Engineer: The target is a 14-3-3 domain-containing protein from Bilateria.

Target sequence: MTETMLDCSDKVTESKVELVQLAKLAEQAERYDDMAESMKKVTEFGDELSNEERNLLSVAYKNVVGARRSSSRVLSSIEQKAEGEKKTKTKEYREKIESELRHISKGVLNLLDKFLIPKAGTPDSKVFYLKMKGDYYRYLAEISSGDELTDVVDKSQQSYQEAFGLNAANSSDLAWSYT

Starting nanobody: EVQLVESGGGLVQPGGSLRLSCAASGRIRRIEDAAWYRQAPGKGRELVAGIFEGDLIFYADSVKGRFTISRDNAKNTLYLQMNSLRPEDTAVYYCVALLEVYDEEYPSSPVFKVYWGQGTLVTVSS

The two are predicted to dock like this:
């Protein structure tokens, strides 16, 4: 028997208000993974987010993915200088971090495509989410190569173009630079 | 109170140069993302160049190598340097930006809004 069946039932039904409060506490505590999880649950209710909720979601995932982007860059630098077994171990760890980054970024893109963009009720919110979609495809591009790189760069460009009202234009007419 | 104001348009001969500016005025925190559009007589608006987070920059193929987008974050100003101008560059040039603005009800939360400028005319003619 679990500890109590009564204890489990109340925790399954957290309200949006409680989840938003948890996200704010997690931010103050610098617990960005917890912050992102709370705001993911808020998003999955399927309602349009308020400006505050949208900001909390964005901040949470920016920090979560940002940590992995920073780690990946550090590990790439170490790997380039390393030789032998140290290089092999560094590569393995970098690939683990990149796997996490890919998982996080695809998770955000899923929230955008499934919940956020379809429910955007104002031009401002639609621009915000489409720009965000461009950003997370760009983060995938930073760790991609070959055919995958081409695909995510194109999707990033399409998202930014849609955010700023470019429709039906051939995306191959645009030059991109990444820094 | 918050607005984008373009300047720097004018009449120029083919092969000449102009520098367009787009200044964000009013109480803003910063320019988050921005782009230049143009609209030639009888045509729709088209993207010319954009600058996004992390200084991701793109150009329309027709202006690539001739135009340079940049920004000065201290002045909250976006620029478009236009070199080797051609008669087909004649258009009204608009800036559009996603601005981070202040919200007095929620001062710790950023508020992002899209603004369009009023446009500045560029005429390339001999």
């Amino acid at each position: 028997m679990t500890e109590t069946m009564l204890d489990c039932s109340d925790k399954v039904t957290e309200s949006k208000v409680e989840l938003v409060q948890l996200a704010k506490l997690a931010e103050q505590a610098e617990r960005y993974d917890d912050m992102a999880e709370s705001m993911k649950k808020v998003t999955e209710f399927g309602d349009e987010l308020s400006n505050e909720e949208r900001n909390l979601l964005s901040v949470a995932y920016k920090n979560v993915v940002g940590a992995r982007r920073s780690s990946s860059r550090v590990l790439s630098s170490i790997e380039q200088k390393a030789e032998g077994e140290k290089k092999t171990k560094t590569k393995e760890y970098r690939e683990k971090i990149e796997s996490e980054l890919r998982h996080i970024s695809k998770g955000v893109l899923n929230l955008l495509d499934k919940f956020l963009i379809p429910k955007a009720g104002t031009p401002d919110s639609k621009v915000f989410y489409l720009k965000m979609k461009g950003d997370y495809y760009r983060y995938l591009a930073e760790i991609s190569s070959g055919d995958e790189l081409t695909d995510v760069v194109d999707k990033s460009q399409q998202s930014y173009q849609e955010a700023f009202g470019l429709n039906a234009a051939n995306s191959s007419d645009l030059a991109w630079s990444y820094t | 109170e918050v607005q984008l104001v373009e300047s720097g348009g004018g009449l120029v001969q083919p092969g000449g140069s102009l520098r367009l500016s787009c200044a964000a005025s009013g109480r803003i925190r910063r320019i988050e993302d921005a782009a230049w559009y143009r609209q030639a007589p009888g045509k729709g608006r088209e993207l010319v160049a954009g600058i996004f987070e992390g200084d991701l920059i793109f150009y329309a193929d027709s202006v690539k190598g001739r135009f340079t987008i940049s920004r000065d974050n201290a002045k909250n100003t976006l620029y478009l340097q236009m070199n080797s101008l051609r008669p087909e560059d004649t258009a009204v040039y608009y800036c559009v930006a996603l601005l981070e603005v202040y919200d007095e009800e929620y001062p710790s939360s950023p508020v992002f809004k899209v603004y369009w400028g009023q446009g500045t005319l560029v005429t390339v003619s001999s």

Analyst: Every structure and binding verdict here is predicted from a modelled interface, not measured.

Engineer: Numbering each chain sequentially, do the binder replacements I57T in CDR2 and F112N in CDR3 together tighten or loosen binding?

Analyst: The start has no reliable pose, so the old contacts are unknown. Predicted binding is about the same, and the pose remains uncertain. The start stays as the reference.

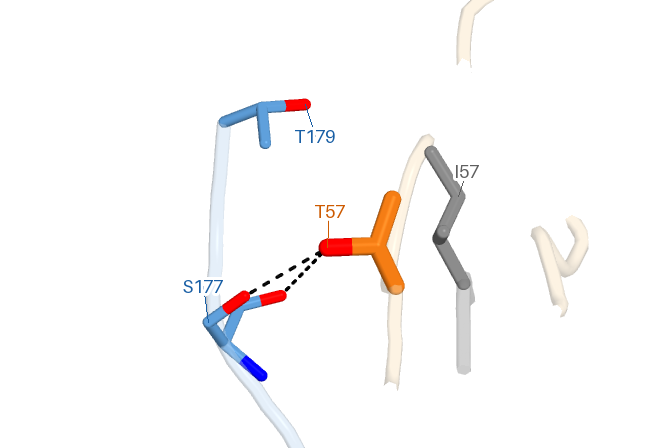
I57T with target Ser177 and Thr179, the old side chain in gray, the new in orange and target residues in blue. Dashes in these pictures mark polar contacts in a single prediction; the text counts only contacts that most of the models share.

Engineer: What verdict would you give F112N alone?

Analyst: Neutral; predicted binding is flat. Neither version can be placed reliably enough to interpret, and the reference stands.

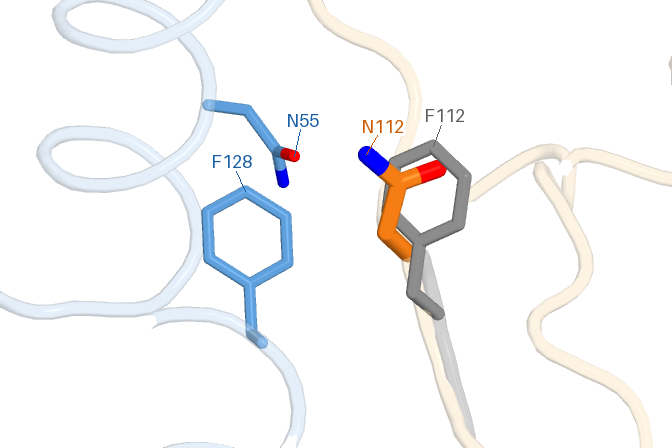
F112N with target Asn55 and Phe128.

Engineer: Would you expect Y59V in CDR2 plus S109R in CDR3, whose old contacts are also unknown, to destabilise the complex?

Analyst: No, it is predicted to be stabilised, and this becomes the reference. A credible pose emerges: binder Val59 forms a backbone hydrogen bond with target Ala175, while binder Arg109 lies against target Leu56 and forms a salt bridge with Glu27. That charge pairing may help, but this trial cannot separate the replacements.

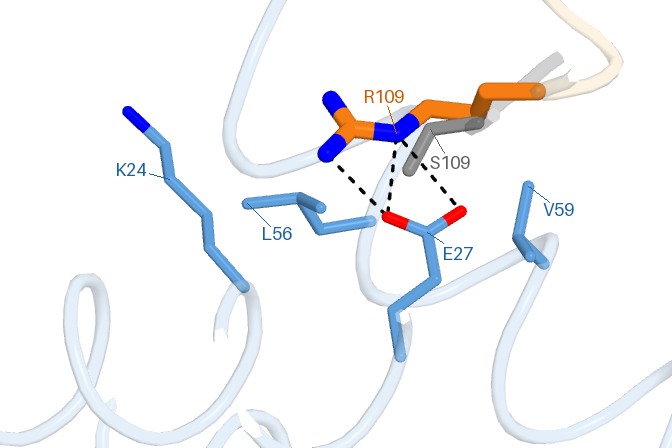
S109R with target Lys24, Glu27, Leu56 and Val59, the old binder overlaid on the new pose.

Engineer: Binder Phe112 now rests against target Phe128, its backbone hydrogen-bonded to target Asn55. Does F112N bind more tightly or more loosely here?

Analyst: More loosely, by prediction, so Phe112 stays. The pose becomes uncertain, plausibly because a small polar amide cannot replace contact between aromatic rings.

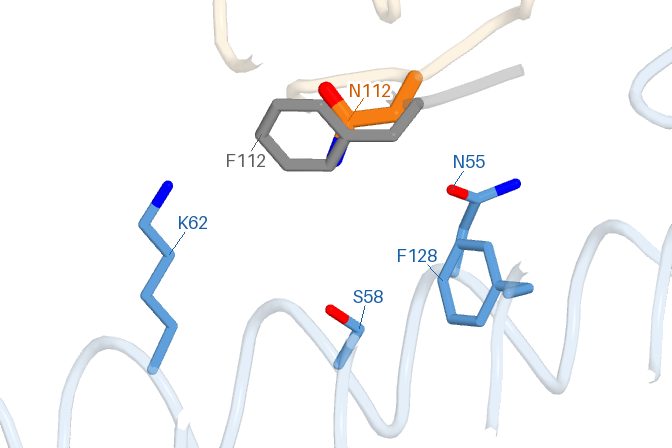
F112N with target Asn55, Ser58, Lys62 and Phe128.

Engineer: In CDR2, Glu53 forms a salt bridge with target Arg138 and hydrogen-bonds to Tyr139, but sits near the target's acidic Asp135. Your verdict on E53K?

Analyst: Unfavourable; predicted binding goes down, and the reference stands. No reliable pose remains. Lysine probably brings an unwelcome positive charge close to Arg138.

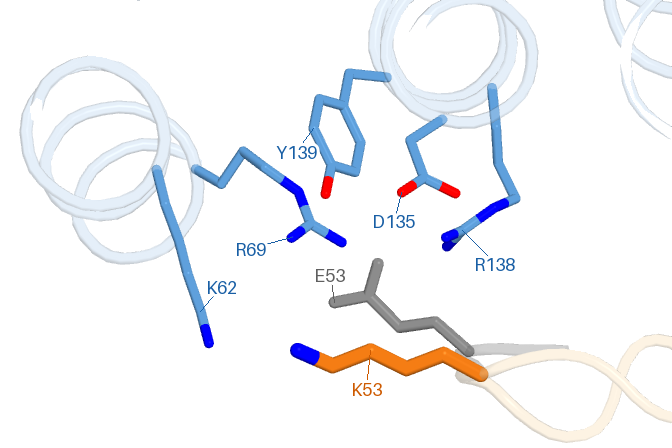
E53K with target Lys62, Arg69, Asp135, Arg138 and Tyr139.

Engineer: Glu105 in CDR3 lies near the similarly charged target Glu52. Would E105K destabilise the complex?

Analyst: Yes, that is the prediction, so Glu105 stays. The variant cannot be placed confidently. The contacts don't explain this, since reversing the charge should relieve that repulsion.

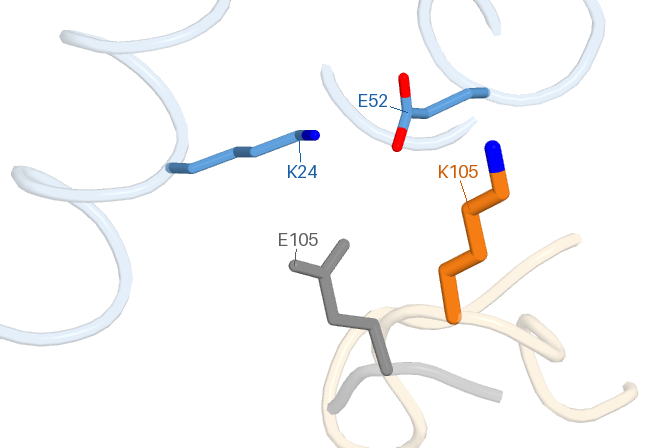
E105K with target Lys24 and Glu52, the variant overlaid on the earlier pose.

Engineer: Back at binder Glu53, paired with target Arg138, does E53Q tighten or loosen binding?

Analyst: Neither; it is predicted to bind about as well, and Glu53 stays. Glutamine still lies against Arg138 and hydrogen-bonds to it and to target Asp135 and Tyr139. Relief of repulsion may offset the lost salt bridge.

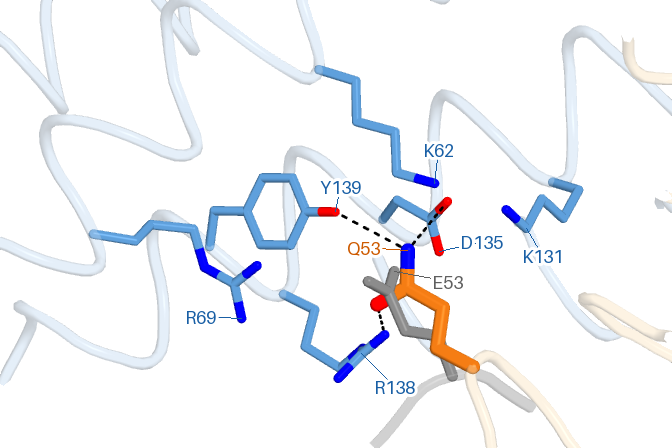
E53Q with target Lys62, Arg69, Lys131, Asp135, Arg138 and Tyr139.

Engineer: Leu98 in CDR3 touches target Phe128 and Lys131. How would you judge L98F?

Analyst: Favourable; computed binding goes up, making this the reference. Phenylalanine meets the same residues, and its broader ring may cover them better. Elsewhere, binder Leu56 reaches target Arg138, the binder's Pro110 backbone bonds to target Asn55, and binder Glu53 clears target Asp135, although binder Phe52 leaves target Trp176.

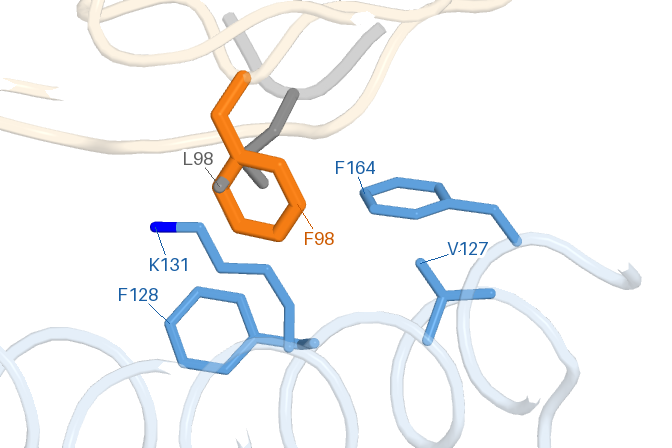
L98F with target Val127, Phe128, Lys131 and Phe164.

Engineer: Binder Arg109 pairs with target Glu27 and touches target Leu56. Would R109G destabilise the complex?

Analyst: Yes, it is predicted to, so Arg109 stays. Glycine only grazes Glu27, and the binder's Pro110 backbone loses target Asn55. Binder Tyr106 picks up contacts with this patch, but apparently cannot make up for the salt bridge and packing.

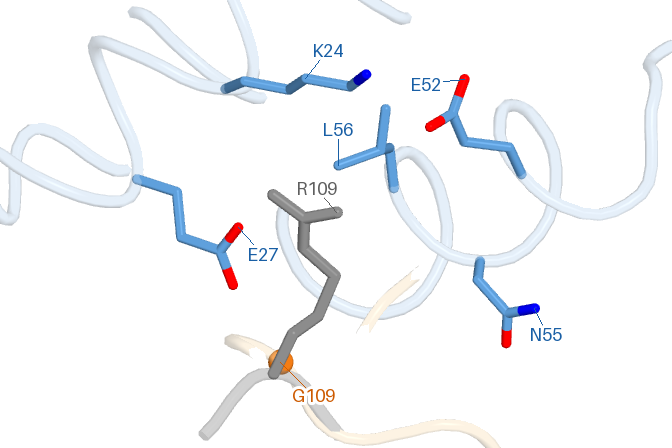
R109G with target Lys24, Glu27, Glu52, Asn55 and Leu56.

Engineer: Asp33 in CDR1 forms a salt bridge with target Lys131, close to target Asp135. What is the verdict on D33Q?

Analyst: Unfavourable; modelled binding falls, and the reference holds. Glutamine touches Lys131 and hydrogen-bonds to Asp135, while binder Glu32 takes over the salt bridge. That looks reasonable locally, so the cost may lie elsewhere: binder Phe112 loses its backbone bond to target Asn55.

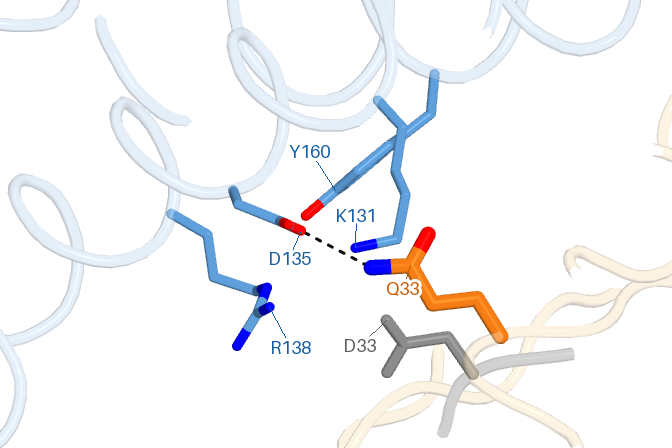
D33Q with target Lys131, Asp135, Arg138 and Tyr160.

Engineer: R109Y puts a ring in place of the binder arginine paired with target Glu27. Tighter or looser?

Analyst: Looser in the prediction, so arginine remains. Tyrosine hydrogen-bonds to target Glu52 instead, and packing shifts, with binder Phe98 leaving target Phe128. Together with the glycine result, this suggests that the position needs a positive charge reaching Glu27, which bulk cannot replace.

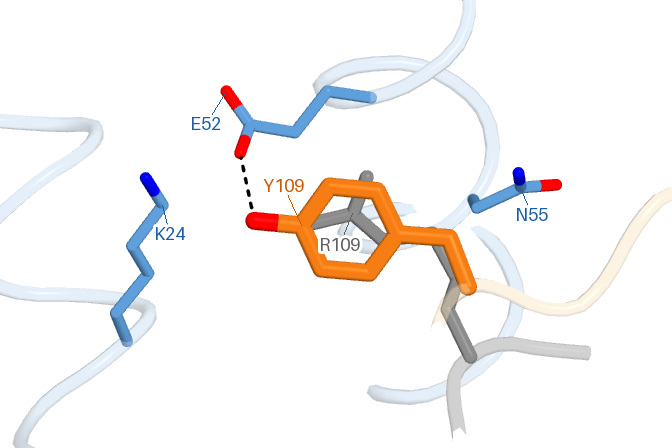
R109Y with target Lys24, Glu52 and Asn55, the old binder overlaid on the new pose.

Engineer: Binder Glu53 now forms salt bridges with target Lys62 and Arg69 and a hydrogen bond with Tyr139. Would E53Q destabilise this complex?

Analyst: Yes, the predicted loss is large, and Glu53 stays. Glutamine hydrogen-bonds to target Asp135 and Arg138 but cannot form salt bridges. The same replacement is neutral before L98F, so the value of this charge seems to depend on its current partners.

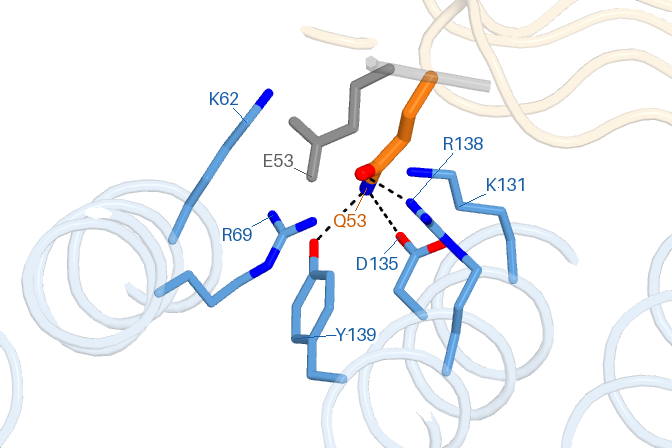
E53Q in the Phe98 design, with target Lys62, Arg69, Lys131, Asp135, Arg138 and Tyr139.

Engineer: Phe52 in CDR2 leans on target Tyr160. Does F52K bind more tightly or more loosely than the reference?

Analyst: Far more loosely, by prediction, so it is dropped. No dependable pose survives. Lysine probably sacrifices aromatic packing while adding positive charge near target Lys131 and Arg138.

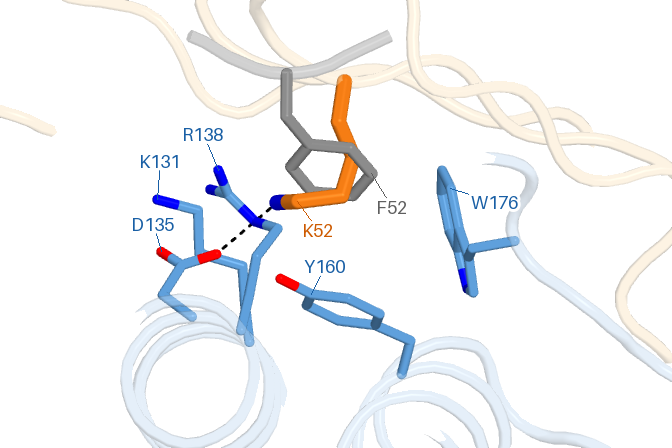
F52K with target Lys131, Asp135, Arg138, Tyr160 and Trp176.

Engineer: Asp55 in CDR2 just brushes target Thr179. Your verdict on D55S?

Analyst: Neutral; expected binding is flat, and Asp55 stays. Serine gains a hydrogen bond with Thr179 involving the backbone, but the side chain here seems to matter little.

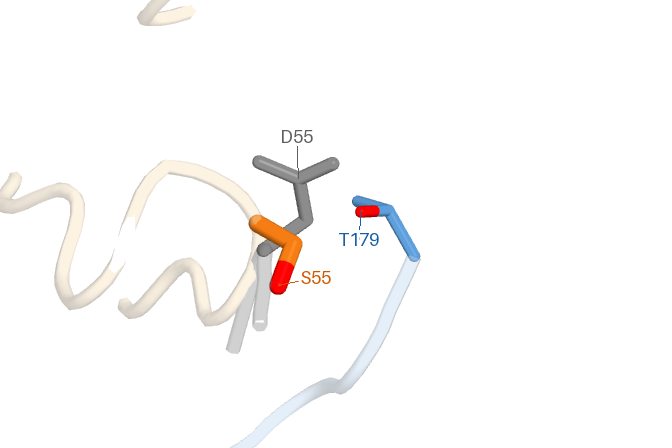
D55S with target Thr179.

Engineer: Binder Ile57 pairs backbone to backbone with target Ser177. Would I57T alone destabilise the complex?

Analyst: No, it is predicted to be stabilised, and this becomes the reference. Threonine keeps that pairing, adds hydrogen bonds to Ser177 and touches target Thr179. Its hydroxyl likely suits this polar strand, while its branched shape still favours an extended backbone. Binder Phe52 also regains target Trp176. The flat result in the first trial involves F112N too, in a design without a reliable pose.

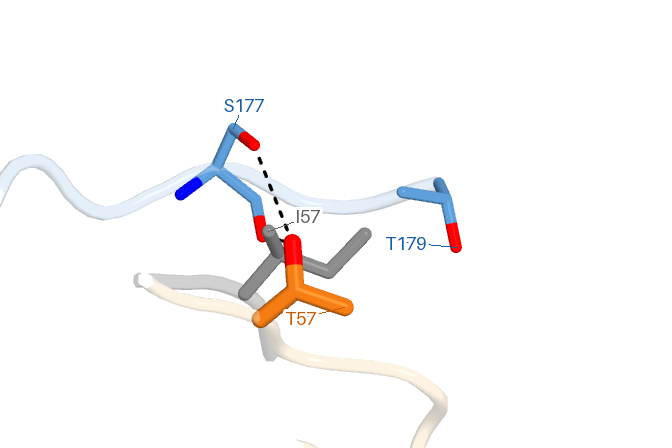
I57T with target Ser177 and Thr179.

Engineer: Binder Asp33 still pairs with target Lys131 beside Asp135. Does D33A tighten or loosen binding?

Analyst: It is predicted to bind more tightly than the reference, and it is kept. Alanine nestles against target Phe164. Binder Glu32 takes over the bridge to Lys131, itself nearing Asp135, and binder Phe98 loses some packing. Glu32 also steps in with D33Q, so alanine's small, nonpolar side chain is the likelier advantage.

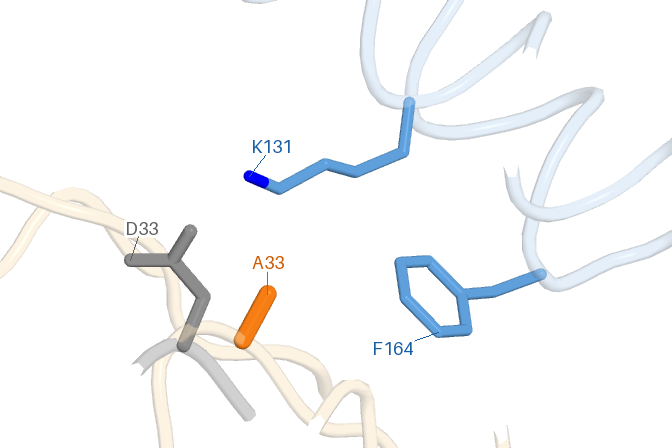
D33A with target Lys131 and Phe164.

Engineer: Which design is best overall?

Analyst: The one carrying D33A, I57T, Y59V, L98F and S109R. It is predicted to bind far better than the start, with a confidently modelled interface.

Final sequence: EVQLVESGGGLVQPGGSLRLSCAASGRIRRIEAAAWYRQAPGKGRELVAGIFEGDLTFVADSVKGRFTISRDNAKNTLYLQMNSLRPEDTAVYYCVAFLEVYDEEYPSRPVFKVYWGQGTLVTVSS

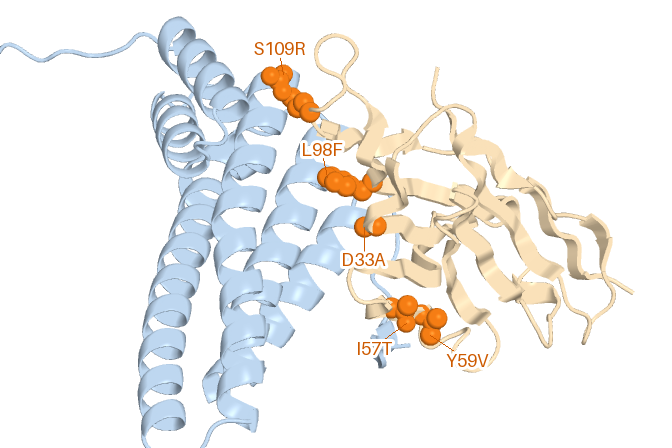
The final complex, with the target pale blue, the binder pale orange and side chains that differ from the start as orange spheres.

Engineer: What does this target want from a binder?

Analyst: The predictions favour aromatic rings against its aromatic surfaces: binder Phe52 on target Tyr160, Phe164 and Trp176, and binder Phe98 and Phe112 on target Phe128. A small alanine at binder position 33 suits target Phe164. Binder Thr57 and Val59 pair their backbones with the target strand at Ser177 and Ala175, with threonine adding polar contacts.

They also favour matched charges, with binder Arg109 at target Glu27 and binder Glu53 in the target's basic patch, finally at Arg69 and Arg138. They argue against lysine at binder positions 52, 53 and 105, glycine or tyrosine at 109 and glutamine at 33. Once the surrounding contacts form, asparagine at 112 and glutamine at 53 are disfavoured too.